# Tuning a nanobody against an OB domain-containing protein

The target is an OB domain-containing protein: MASRHYRRVADRMSGAEFDAKVKARIEEWGGLLDTDAAGLLVLEAMGVDVAEWSPIAKLEENAEVSIRGEVVAVTPVREFTRQDGTKGRVVNVTVRDSTGACRVVLWDDDVELAAGGRLKVGGVLRCLDCFVRRTNFGLEVGRGKFGAVLPE

The starting nanobody, numbered sequentially along its chain: AVQLQASGGGFVQPGGSLRLSCAASGFTLDYGPTNWFRQAPGKEREFVSEIFDGGDDTYYADSVKGRFTISRDNSKNTVYLQMNSLRAEDTATYYCAKEVYPKYYADSKDYWGQGTQVTVSS

Predicted structure:
Amino acid sequence: MASRHYRRVADRMSGAEFDAKVKARIEEWGGLLDTDAAGLLVLEAMGVDVAEWSPIAKLEENAEVSIRGEVVAVTPVREFTRQDGTKGRVVNVTVRDSTGACRVVLWDDDVELAAGGRLKVGGVLRCLDCFVRRTNFGLEVGRGKFGAVLPE
Amino acid sequence: AVQLQASGGGFVQPGGSLRLSCAASGFTLDYGPTNWFRQAPGKEREFVSEIFDGGDDTYYADSVKGRFTISRDNSKNTVYLQMNSLRAEDTATYYCAKEVYPKYYADSKDYWGQGTQVTVSS
Repeated sequence: MASRHYRRVADRMSGAEFDAKVKARIEEWGGLLDTDAAGLLVLEAMGVDVAEWSPIAKLEENAEVSIRGEVVAVTPVREFTRQDGTKGRVVNVTVRDSTGACRVVLWDDDVELAAGGRLKVGGVLRCLDCFVRRTNFGLEVGRGKFGAVLPE
Repeated sequence: AVQLQASGGGFVQPGGSLRLSCAASGFTLDYGPTNWFRQAPGKEREFVSEIFDGGDDTYYADSVKGRFTISRDNSKNTVYLQMNSLRAEDTATYYCAKEVYPKYYADSKDYWGQGTQVTVSS
């Protein structure tokens, strides 16, 4: 099935071709990407501009943003239990651009980006269509149901 | 309703000890992180300590490491902060805080208790 991103390249390929490229990206990443994130990578490889980058110094709570920056710190994986008894996992990443730094929160399956070695201190992290929350630790960026966290 | 109540503050001489308590109703402190923060007059709120599930996963600010111990009693749904070797710079209002994690990060909520005053002076 074509992803919601297919519409941006429908004049250049069929839905089946797009889906094949998405599946190839998911396999290349060892299954760590969902269909939506892999679709963004296919668009980018075709020269589509997938984000308007927000400066970290300009982030405001409750905004939806895309940011890009250098990974400065990565915490160990931590497990937690939700109030309904289900398990979650978290990794916190400090990301810096030319304007400032912020914390990026990776949950659940996204944690494997760090554990699998694709996300490293000194590398670049992109957060696409993510949300800004104000927390007791300051402003944080994390994805919701959609969006993507993509190491370069 | 969700509530957090910090208590156990007081006046103490330098070198003394206090134990703060954070009791919860409306959710269990056993699940997810519980934090202590403090704020002195005219200063920004500062992280003190954090405990995650089960009590084995704890963190401390450098300024309190070795002197403060965070712990949890699940039977009382209470988190404690044992503060030893207290110094004048530990004087602050201490707050306990809780993050509640839903399925999607964007829906997360933070909760704060009312603070308890700790004053360290000779």

All structures and binding effects described here are predicted by computation, not measured.

## CDR3 and CDR1 beside the target's Arg133–Glu140 stretch

The first design makes the substitution E99G in CDR3, where the binder's Glu99 sits close to a like charge, the target's Glu140. The predicted effect is strongly negative, and the starting sequence remains the working design. With glycine, the nanobody cannot be placed reliably on the target. Any relief of repulsion may be outweighed by losing the side chain and loosening the base of the loop.

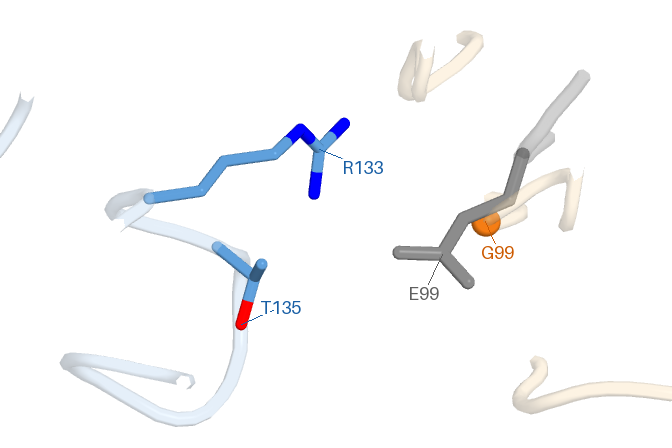
E99G near target Arg133 and Thr135, with the old side chain in gray, the new residue in orange and target residues in blue. The close-ups each come from a single predicted structure, whose polar contacts are dashed; the text counts only contacts that most of the models share.

Next is N35Q in CDR1, where Asn35 only grazes the target's Phe137. This is predicted to be advantageous and becomes the working design. Gln35 rests against the Phe137 ring, probably because its extra methylene supplies the reach. Elsewhere, the binder's Phe52 gains contact with target Val90, and its Arg45 with target Asn136.

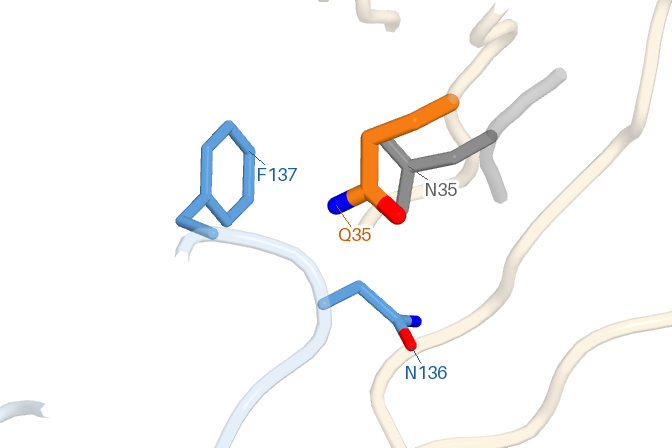
N35Q beside target Asn136 and Phe137.

## CDR3 from the target's Trp107 to its Asn136 loop

K103R and Y105T come together in CDR3. Lys103 has only marginal contact with target Arg82 and Trp107. Tyr105 lies against the target's Val105, Trp107, Arg133 and Glu140 through Gly142, and hydrogen-bonds to Glu140. The pair is predicted to be severely damaging and is dropped. No dependable bound arrangement emerges. Losing the well-embedded tyrosine is the likelier cause, though this design cannot separate the substitutions.

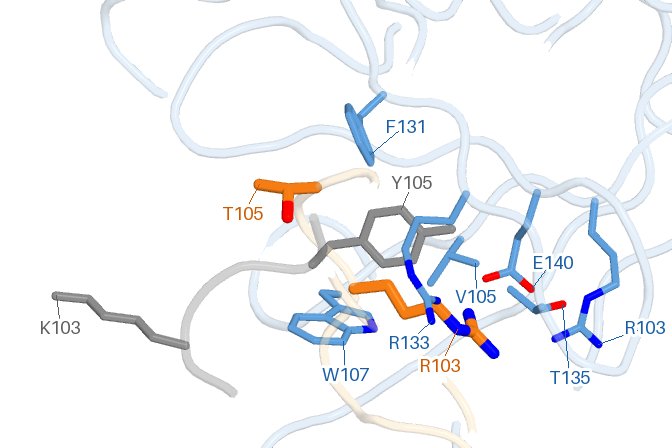
Y105T and K103R laid onto the earlier design's pose, with target residues including Val105, Trp107, Arg133 and Glu140.

Another design combines D56S in CDR2 with P102M in CDR3. Asp56 has no consistent contact with the target, while the backbone of Pro102 hydrogen-bonds to target Arg82. The predicted effect is positive, and both substitutions join the working design. Met102 keeps the backbone bond and adds contact with target Gln83, whereas Ser56 still has no steady partner. The added packing is a plausible explanation, but removing a negative charge at position 56 could also contribute.

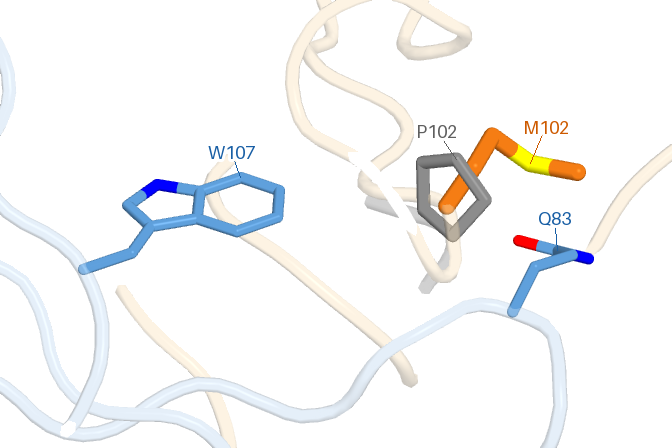
P102M with target Gln83 and Trp107.

D110L changes the far end of CDR3. Asp110 forms a salt bridge with target Arg133, touches Thr135 and Asn136, and hydrogen-bonds to the Asn136 backbone. Leucine is predicted to be damaging, so aspartate stays. Leu110 still touches Thr135 and Asn136 but makes neither polar interaction, and the binder's Glu50 loses its salt bridge to target Arg78. This site seems to need a hydrogen-bonding group as well as bulk.

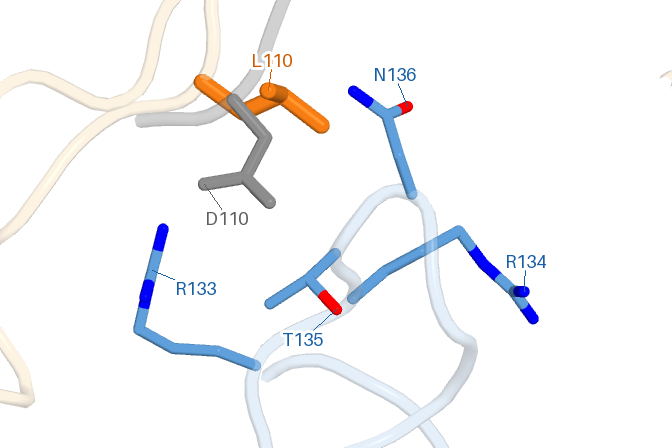
D110L alongside target Arg133, Arg134, Thr135 and Asn136.

Y105H alters only the CDR3 tyrosine that lies against target Trp107 and Arg133 and bonds to Glu140. The predicted effect is strongly negative, and Tyr105 is retained. The histidine variant has no convincing docked position. Its ring is aromatic but smaller and more polar, so it probably cannot both fill the space and reach Glu140.

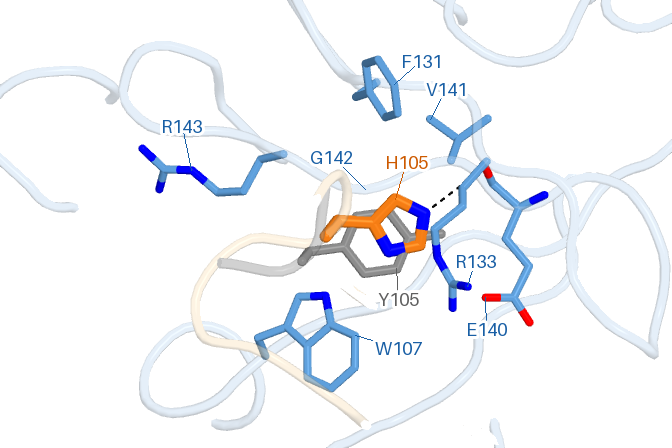
Y105H among target residues including Trp107, Phe131, Arg133 and Glu140.

## CDR1 and CDR2 along the target's Arg78–Thr81 strand

G32L adds a side chain in CDR1, where Gly32 makes a backbone-to-backbone hydrogen bond with target Thr81. It is predicted to be highly damaging and is not kept. The complex can no longer be modelled with confidence. Glycine likely allows a close approach, or a backbone conformation, that leucine cannot match.

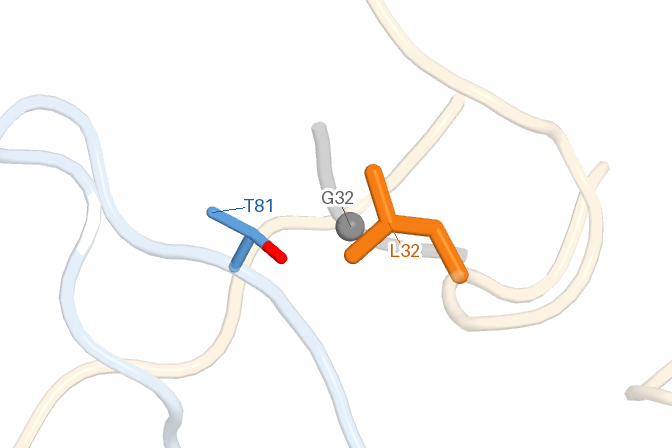
G32L next to target Thr81.

In CDR2, D53Q replaces an aspartate that contacts target Phe80 and Thr81 and hydrogen-bonds to both the side chain and the backbone of Thr81. A large negative effect is predicted, so Asp53 stays. There is no trustworthy pose from which to read new contacts. A short carboxylate is well suited to accepting bonds from a neighboring hydroxyl and backbone NH, and the longer, neutral glutamine may miss that geometry.

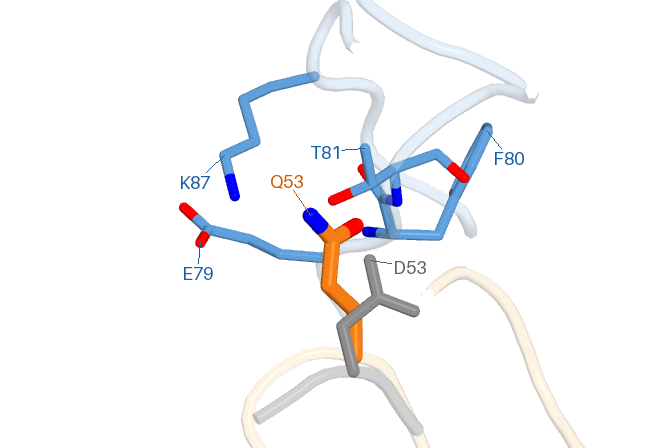
D53Q laid onto the earlier design's pose, with target Glu79, Phe80, Thr81 and Lys87.

One residue away, F52E replaces the CDR2 ring that leans on target Arg78 and Val90. The substitution is predicted to be severely damaging and is discarded. No clear binding mode is found. Glutamate could in principle pair with Arg78, but the result suggests that a broad, nonpolar face against the arginine and valine matters more.

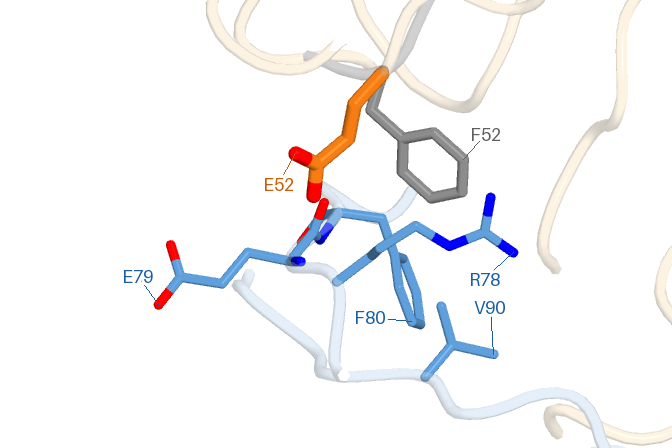
F52E laid onto the earlier design's pose, with target Arg78, Glu79, Phe80 and Val90.

## CDR3 facing the target's Trp107 and Arg133

E99R and Y101F are made together. In the working design, Glu99 only brushes target Asn136 and Phe137. Tyr101 sits against target Phe80 and Trp107, with a main-chain hydrogen bond to the Gln83 backbone. The pair is predicted to be tolerated, with no clear gain, and is not carried forward.

Phe101 keeps the tyrosine's contacts, which suggests that the hydroxyl is dispensable. Arg99 forms a salt bridge with target Glu140 and touches Thr135 and Phe137, but it also approaches the target's Arg103 and Arg133. Attraction and repulsion may roughly cancel on this patch of mixed charge.

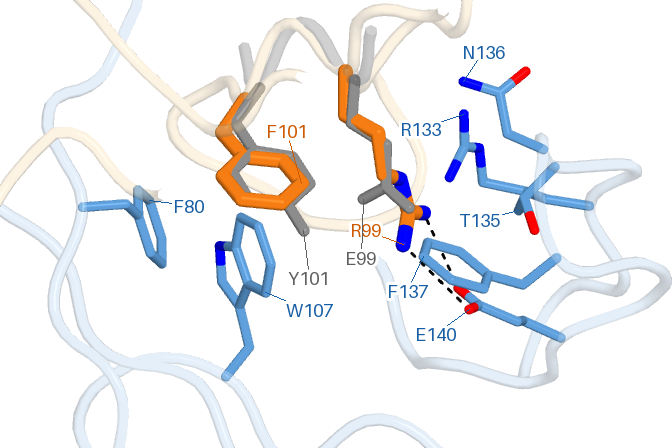
E99R and Y101F with target residues including Phe80, Trp107, Arg133, Phe137 and Glu140.

S108Q lengthens a CDR3 residue whose backbone hydrogen-bonds to target Arg133. The predicted effect is neutral, and Ser108 stays. Gln108 preserves that bond and adds packing against Arg133, while contacts elsewhere are both gained and lost. An interaction made through the backbone probably leaves some freedom in the choice of side chain.

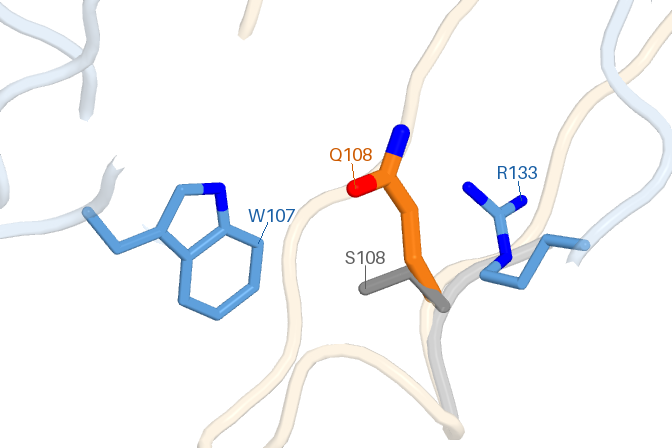
S108Q with target Trp107 and Arg133.

## Contacts with the target's Thr81, Lys145 and Phe137

D53S in CDR2 is paired with Y104Q in CDR3. Asp53 touches target Phe80 and hydrogen-bonds to Thr81, while Tyr104 rests on target Lys145. The combination is predicted to be highly damaging, and neither substitution is kept. The nanobody's placement becomes uncertain. Since glutamine alone also fares badly at position 53, losing the aspartate may be enough to explain this, although Y104Q could share the blame.

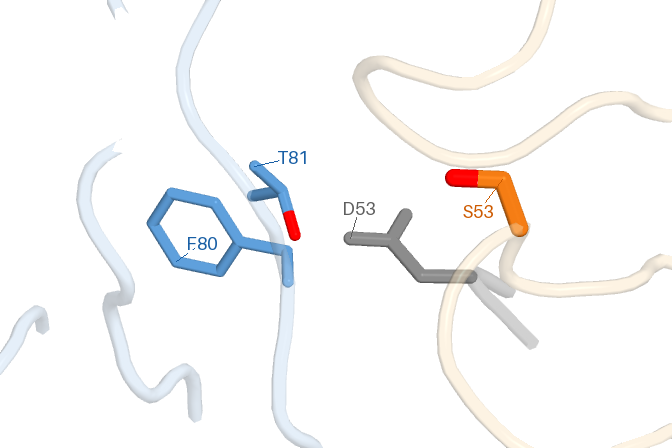
D53S laid onto the earlier design's pose, beside target Phe80 and Thr81.

Q35N restores the original CDR1 residue in place of the glutamine lying against target Phe137. The predicted effect is negative, so Gln35 remains. Asn35 also contacts Phe137 in this model, so the contacts do not explain the difference. Still, the comparison favors glutamine in both directions.

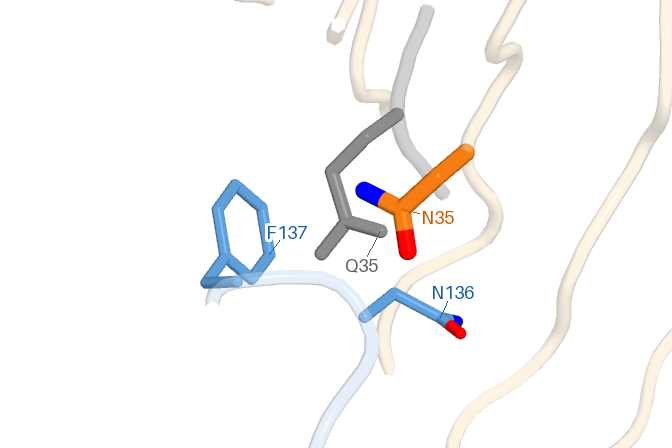
Q35N beside target Asn136 and Phe137.

## The base of CDR3 at the target's Arg133–Asn136 segment

M102P and D110S are combined in CDR3. Met102 touches target Gln83 and bonds through its backbone to Arg82. Asp110 has its salt bridge to target Arg133 and its contacts with Thr135 and Asn136. This design is predicted to be tolerated but no better, leaving the working design unchanged.

Pro102 keeps the backbone bond and loses the Gln83 contact. Ser110 hydrogen-bonds to Arg133, and the binder's Glu99 picks up a bond to the target's Asn136 backbone. The salt bridge from position 110 therefore looks replaceable, though opposing effects of the two substitutions could be hidden here.

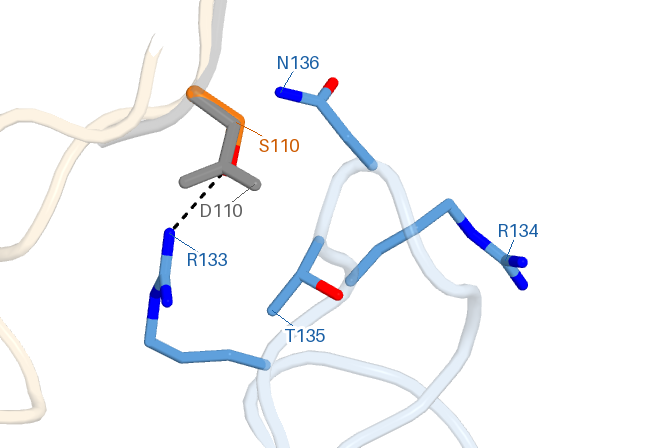
D110S with target Arg133, Arg134, Thr135 and Asn136.

D110Q is then made alone, replacing the same aspartate that pairs with target Arg133 and bonds to the Asn136 backbone. It is predicted to be advantageous and enters the working design. Gln110 lies along target Arg134 and Thr135 and hydrogen-bonds to the backbones of Thr135 and Asn136. The binder's Glu99 also gains contact with Thr135 and a bond to the Asn136 backbone. Taken with leucine and serine, this suggests that position 110 needs hydrogen bonding more than charge, and that glutamine's longer amide suits the loop's exposed backbone.

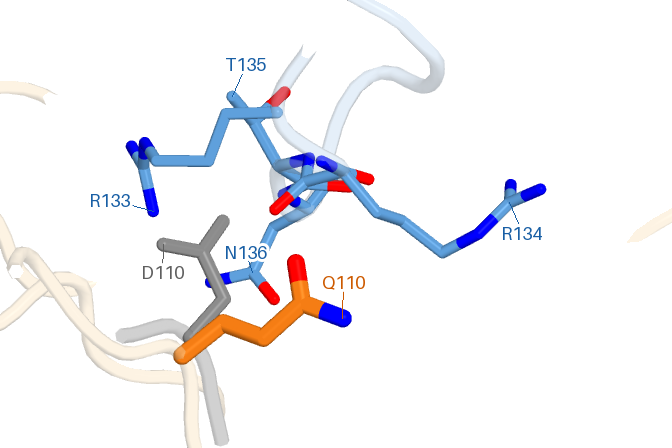
D110Q along target Arg133, Arg134, Thr135 and Asn136.

E99I replaces a glutamate that now forms a salt bridge with target Arg133, touches Thr135 and Asn136, and bonds to the Asn136 backbone. The predicted effect is strongly negative, and Glu99 is kept. Isoleucine yields no reliable complex. With glycine also damaging and arginine tolerated alongside Y101F, the position appears to need a long, flexible side chain with a polar tip of either charge.

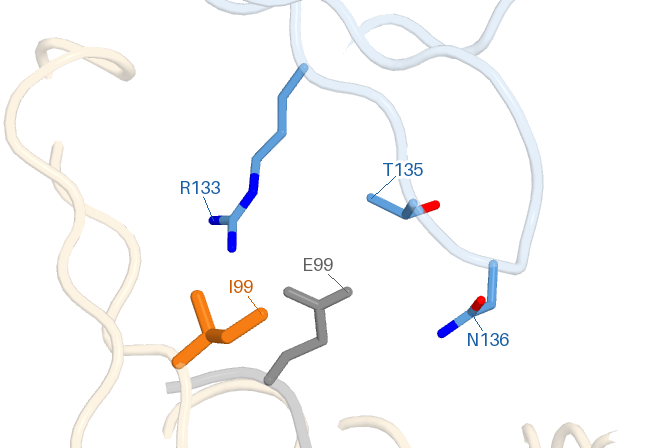
E99I near target Arg133, Thr135 and Asn136.

## The whole interface

The best design overall carries N35Q, D56S, P102M and D110Q: AVQLQASGGGFVQPGGSLRLSCAASGFTLDYGPTQWFRQAPGKEREFVSEIFDGGSDTYYADSVKGRFTISRDNSKNTVYLQMNSLRAEDTATYYCAKEVYMKYYADSKQYWGQGTQVTVSS

Its predicted advantage over the starting nanobody is large, and its interface is modelled with moderate confidence.

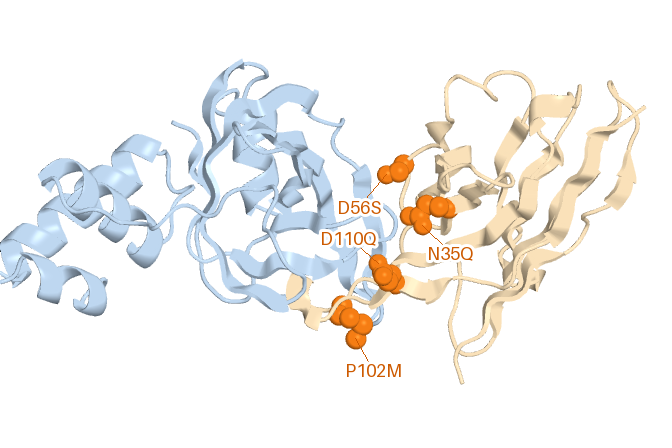
The final complex, with the target in pale blue, the binder in pale orange and side chains that differ from the start as orange spheres.

Along the target's Arg78–Thr81 strand, the predictions favor a binder with glycine at 32 for backbone pairing, an aromatic ring at 52 and aspartate at 53 for bonding to Thr81. Around target Trp107, they favor an aromatic residue at binder position 101 and tyrosine at 105, where it also reaches target Glu140. Met102 and Ser56 are favored as a pair, with their separate contributions unresolved.

At the target's Arg133–Phe137 segment, the predictions favor long, polar binder side chains: glutamine at 35 and 110, and glutamate or possibly arginine at 99. Position 108 accepts serine or glutamine. They argue against bulk at 32, a negative charge at 52, replacing Asp53, shrinking Tyr105, glycine at 99, and branched hydrophobic residues at 99 or 110.